Editing a minibinder against a bacterial PqqD family protein

The target was a bacterial PqqD family protein with this sequence: MNKRYKGEEKMINMYGIVPRPCVLSETDSDGKIVLLKPKFKSAFTLKFLAPLSRHKDYKIHLDEVGSAIWKRIDGKMNTGKIAEEISREFGDNVDPVFERVGTFIQQLKYAKLIEY

The starting minibinder had this sequence: MKYLKVKNEDFEFVLKVLEKLGLGSEGIIQLFDDYVRVYLKDEDFYRLVDELKREGIKVEYYKEN

Folding the sequences together gives this model.
Amino acid sequence: MNKRYKGEEKMINMYGIVPRPCVLSETDSDGKIVLLKPKFKSAFTLKFLAPLSRHKDYKIHLDEVGSAIWKRIDGKMNTGKIAEEISREFGDNVDPVFERVGTFIQQLKYAKLIEY
Amino acid sequence: MKYLKVKNEDFEFVLKVLEKLGLGSEGIIQLFDDYVRVYLKDEDFYRLVDELKREGIKVEYYKEN
């Protein structure tokens, strides 16, 4: 009962959340998104260490559904609308779509890959 | 190749541990809707697992065939 009520509250709050990307991305050979999270975030590190050494981003590979979600993260589309479009694209395979998209968006924010 | 499964709230901490161990460019990270997979070569895999256990993080191991 309480879990169901919280799920409905989460879904409503999702329409007020408009995420935007904090990292660059690329597309792999399968058409899936790979996020490029920099290892050096401080201005000092970027200014003084980048010319002296090889720098590699963390490469974070998204699956097909995660890639479709990421493509809709543009600072304009709210998370509830994203979930609606993902449901339309993938059907029952992504149920419960609002919970899954919401959880994924929270994960992206927690990892500092998006902001809102 | 072996991978571990990590809860999403532990993802940023796992990245910090990878960097601490010098494994930041060695791991393949796959992000799913409610968990993360980290793939590593056998020796690096066990180094990460040992460090995460020392830090009190619950990890699950899997083999991809």

All structures were predicted, and the outcomes came from scoring their interfaces rather than from measurement.

Round 1 made the edit Q30F in the binder's second strand, where the glutamine only grazed target H61. The result was far superior by the score and became the running best. F30 settled among target I60, L62, F104, Q107, L108, A111 and L113, much of which binder L31 had covered before, and its backbone hydrogen-bonded to that of target H61. The binder shifted, bringing its first helix against target F40. Burying an aromatic ring in this largely nonpolar pocket probably drove the gain.

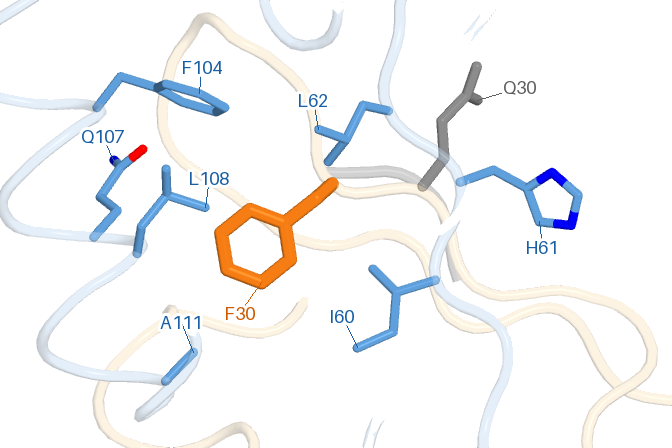
Q30F, with the old side chain in gray, the new one in orange, and target residues including I60, L62, F104 and L108 in blue. Throughout, dashed lines are the polar contacts of just the one model drawn; a bond that most other predictions lack is treated as absent in the text.

Round 2 tried E12W in the first helix, where the glutamate lay against target F40 and formed salt bridges with target K37 and K112. This was predicted to be harmful. W12 met target Y110 and A111 instead, and binder L15 and K16 lost contact with target F40. The acid may have helped position the helix by pairing with the lysines, which tryptophan cannot do through a salt bridge.

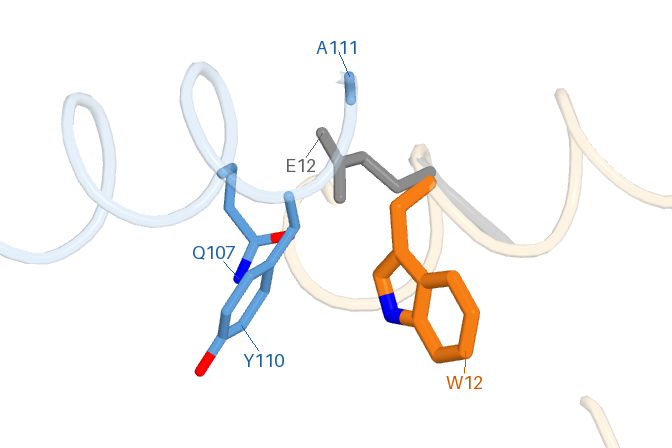
E12W near target Q107, Y110 and A111, with the old binder overlaid on the new pose.

In round 3, I28E replaced a strand residue that rested on target Y58 and I60 and shared a backbone hydrogen bond with target H61. By the score, the variant was inferior to the running best. E28 touched only H61, the binder moved, and its E12 lost the salt bridge to target K37. A charged side chain was probably a poor cover for the nonpolar surface beneath the isoleucine.

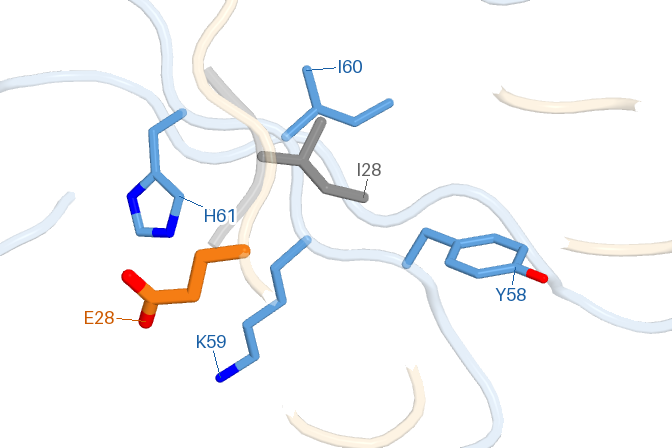
I28E beside target Y58, K59, I60 and H61.

Round 4 introduced L31P in the loop after the strand, where the leucine now leaned on target D63. The edit was predicted to be helpful and joined Q30F in the running best. P31 only brushed target D63 and F104, while binder D33 gained packing against target R100. With so little direct contact, proline may have acted by restricting the backbone to a suitable loop shape.

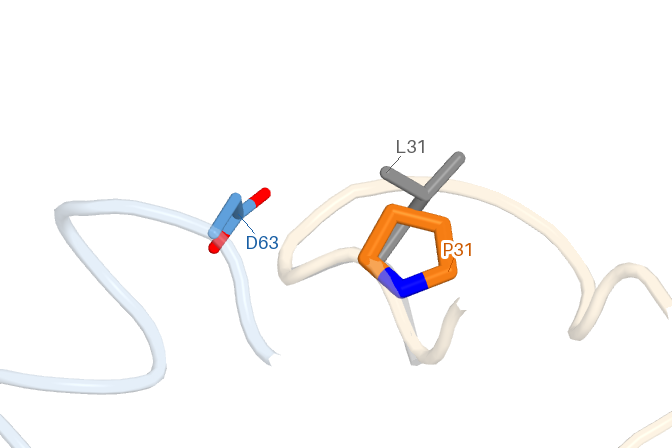
L31P next to target D63.

Round 5 tested E19A. This helix glutamate contacted target K39, F40 and Y58, with hydrogen bonds to Y58 and the F40 backbone. Shortening it was predicted to be harmless, though without a gain it was not kept. A19 made a backbone hydrogen bond to target Y58, binder L18 and L23 also reached that tyrosine, and binder E12 paired with target K41. These additions may have offset the losses.

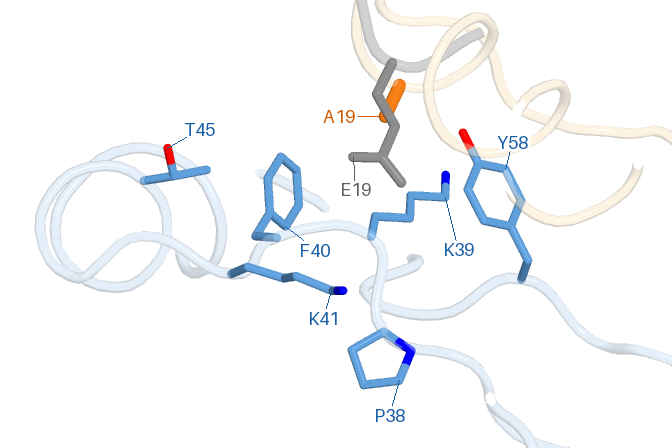
E19A among target K39, F40, K41 and Y58.

Round 6 made the loop edit F32Y. The phenylalanine sat against target V65, I69, V94, R100, V101 and F104, with its backbone hydrogen-bonded to target D63. The variant scored about level with the running best, which stayed in place. Y32 preserved those contacts and added a hydrogen bond to the backbone of target V94, which perhaps only repaid the cost of taking the hydroxyl out of water.

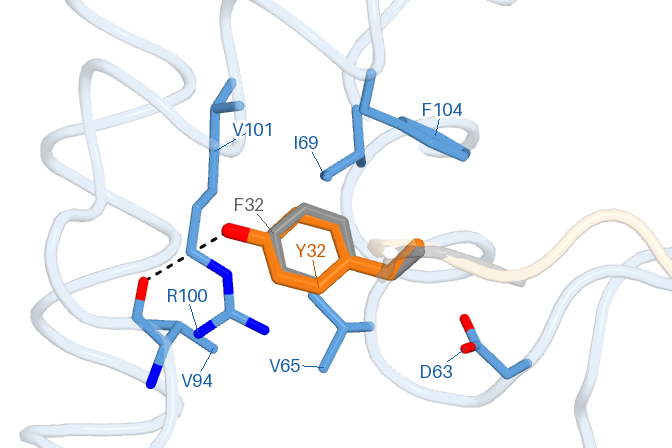
F32Y with target D63, V65, V94, R100 and F104.

Round 7 combined L23Y, at a loop position with no consistent target contact, and I29L, at a strand position that skimmed target H61. Together they were inferior by the score. Y23 still found no lasting partner, while L29 lay more fully against H61. The contacts did not explain the decline, and neither edit could be blamed individually.

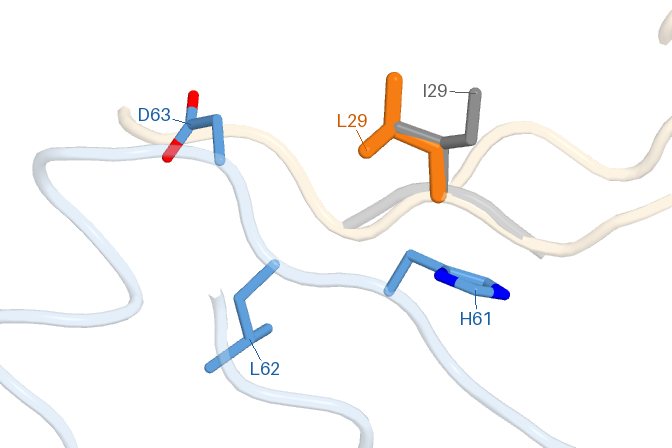
I29L beside target H61, L62 and D63.

In round 8, N8F changed a helix residue that touched target Q107. It was predicted to be harmless, and the running best kept N8. The ring retained Q107 and extended to target Y110, but this surface may have been too exposed to reward extra nonpolar contact.

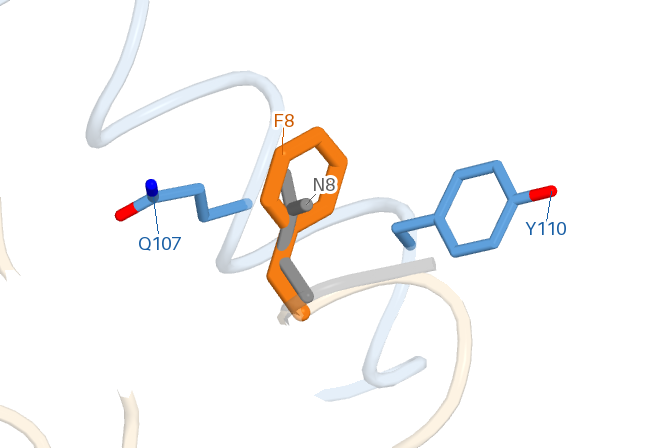
N8F near target Q107 and Y110.

Round 9 paired G24E with S25P, at loop positions that had no regular contact with the target. The design was superior by the score, and both edits were carried forward. E24 formed a salt bridge with target K39, P25 rested on target Y58, and binder E19 gained a hydrogen bond to the backbone of target K41. Charge pairing, new packing and a stiffer loop could each have contributed, but the edits were not tested separately.

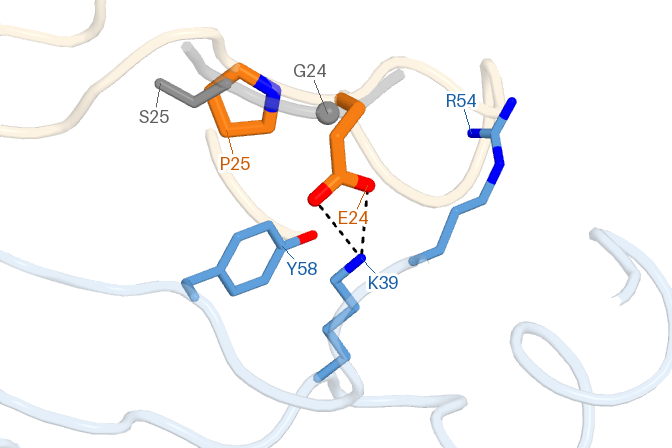
G24E and S25P with target K39, R54 and Y58.

Round 10 tried I29E, where the isoleucine made only glancing contact with target H61. The score was essentially unchanged, and I29 stayed. E29 touched the histidine just as lightly. Side chains alternate between the faces of a strand, so this one probably pointed away from the surface covered by binder I28 and F30 and could tolerate a charge.

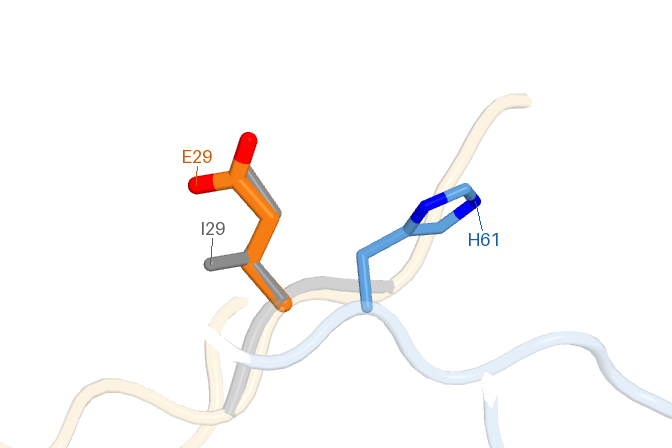
I29E next to target H61.

Round 11 introduced L15K in the helix. The leucine nestled against target K37, F40 and Y58, and its backbone hydrogen-bonded to Y58. This edit was predicted to be very harmful. K15 kept its contacts with K37 and Y58 but placed a positive charge close to that of K37, and binder residues 12, 15 and 16 all lost target F40. Repulsion and lost nonpolar packing were the likely causes.

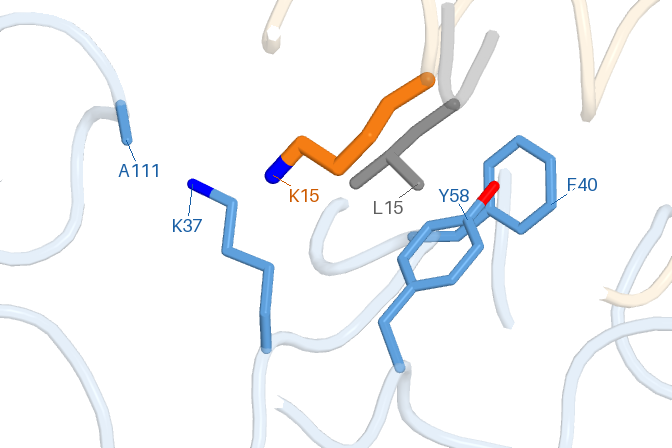
L15K among target K37, F40, Y58 and A111.

In round 12, F32I removed the ring that spanned the target patch around V65, V94 and F104. The edit was predicted to be harmless but was not adopted. I32 packed only against target V65 and F104 and kept the backbone hydrogen bond to target D63. The ring's wider reach apparently added little.

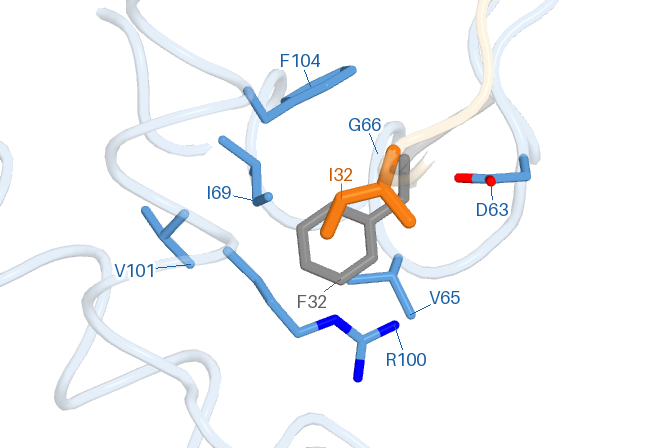
F32I with target D63, V65, I69 and F104.

Round 13 joined F11Y with F30L. Binder F11 lay on target I60 and A111, while binder F30 filled the adjoining pocket. The pair proved inferior by the score. Y11 exchanged target I60 for K37, and L30 held target I60, L62, F104 and L108 but no longer reached Q107, A111 or L113. An underfilled pocket, a hydroxyl at a nonpolar site, or both could have been responsible.

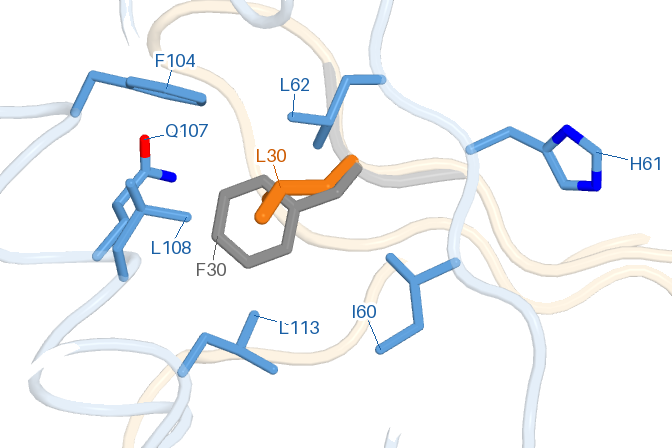
F30L among target I60, L62, F104, Q107, L108 and L113.

Round 14 made the helix edits N8S and L15I, where the asparagine touched target Q107 and the leucine touched target K37, F40 and Y58. The variant roughly matched the running best and did not replace it. S8 still met Q107, and I15 kept F40 and Y58 while losing K37 and the backbone hydrogen bond. A nonpolar side chain of leucine's size seemed sufficient at position 15, at least alongside S8.

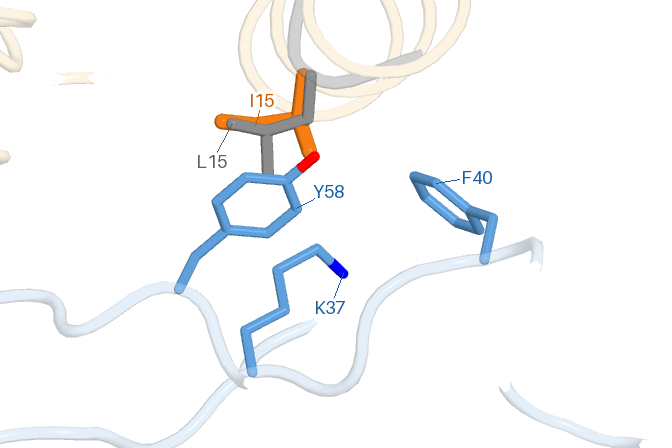
L15I beside target K37, F40 and Y58.

Round 15 tested F32V, again replacing the ring that reached from target V65 and F104 to I69, V94, R100 and V101. The score hardly moved, and F32 remained. Like isoleucine, valine retained V65, F104 and the backbone hydrogen bond to target D63, suggesting that these contacts were enough.

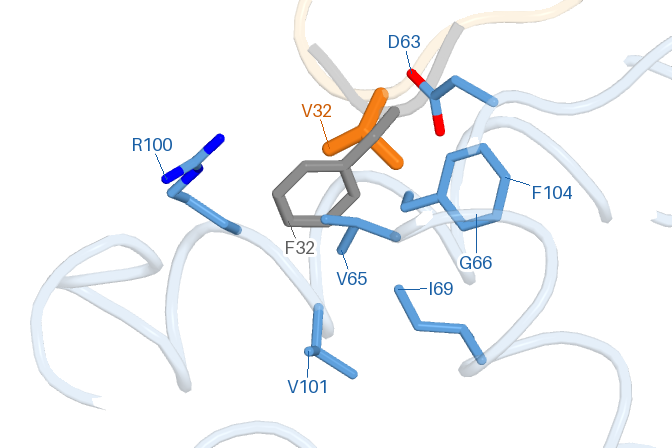
F32V near target D63, V65, I69 and F104.

In round 16, P31W replaced the loop proline that lightly touched target D63 and F104. By the score, this design was far inferior. W31 pressed against D63, as leucine once had. Since both larger residues fared worse than proline, loop shape probably mattered more here than side-chain contact, although the contacts alone did not account for so large a drop.

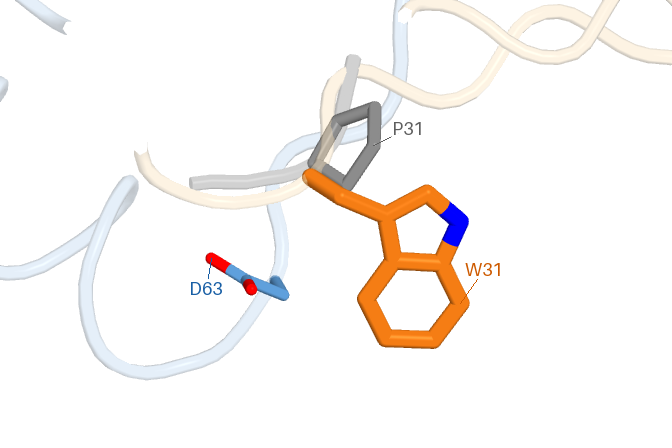
P31W next to target D63.

Round 17 tried L15W at the helix position seated against target K37, F40 and Y58. It was predicted to be harmful. The binder shifted, W15 lay on target A111 instead, and binder F11 lost target I60 and A111. The indole was probably too bulky for a site that had accepted leucine and isoleucine.

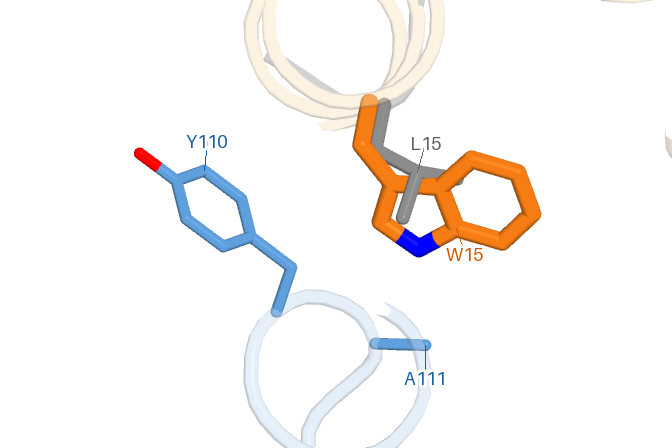
L15W near target Y110 and A111, with the old binder overlaid on the new pose.

Round 18 combined E9Q and D33S. Binder E9 rested on target Y110, and binder D33 formed a salt bridge with target R100. Removing both charges was predicted to be harmless, and the running best stood. Q9 only grazed Y110, while S33 hydrogen-bonded to R100, perhaps partly replacing the salt bridge.

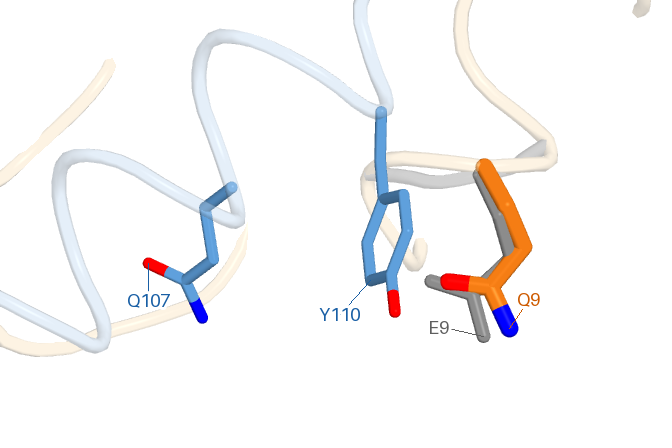
E9Q beside target Q107 and Y110.

Round 19 made F32W, enlarging the ring that lay among target V65, V94, F104 and their neighbors. The variant was neither superior nor inferior by the score and was set aside. W32 kept the old contacts and added packing against target D63, while binder D33 came near the like charge of D63. These effects may have cancelled, or the position may simply have been insensitive to size.

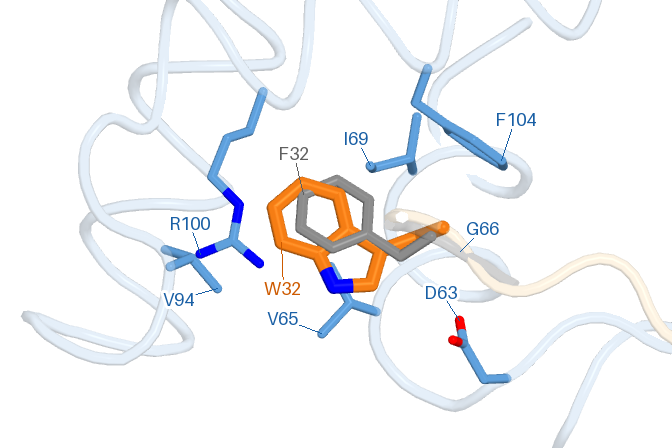
F32W with target D63, V65, V94, R100 and F104.

The best design overall carried G24E, S25P, Q30F and L31P. It was far superior to the start by the score, and its interface was predicted with confidence.

Its sequence was: MKYLKVKNEDFEFVLKVLEKLGLEPEGIIFPFDDYVRVYLKDEDFYRLVDELKREGIKVEYYKEN

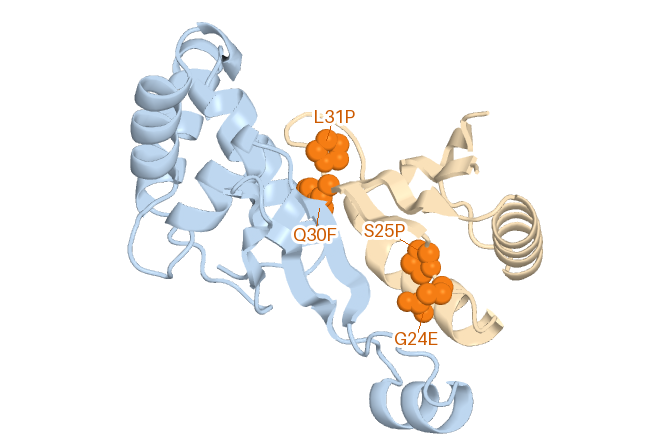
The final complex, with the target in pale blue, the binder in pale orange, and side chains that differ from the start as orange spheres.

The predictions favored a binder with a nonpolar strand face laid along target Y58 to L62 and a backbone paired with target H61. Phenylalanine at binder position 30 filled the pocket by target F104 and L108, flanked by nonpolar binder I28 and F11. On the helix, they favored a medium-sized aliphatic residue at position 15, against target F40 and Y58, and an acid at position 12, near target K37 and K112. In the binder's loops, they favored proline at 31 and the combination of E24 and P25.

Binder position 32 accepted every aliphatic or aromatic residue tried, from valine to tryptophan, and positions 8, 9, 19 and 33 tolerated their edits, as position 29 did glutamate. The changes to avoid, according to the predictions, were above all a positive charge at 15 and tryptophan at 31, followed by tryptophan at 12 or 15, an acid at 28, and the pairs F11Y with F30L and L23Y with I29L.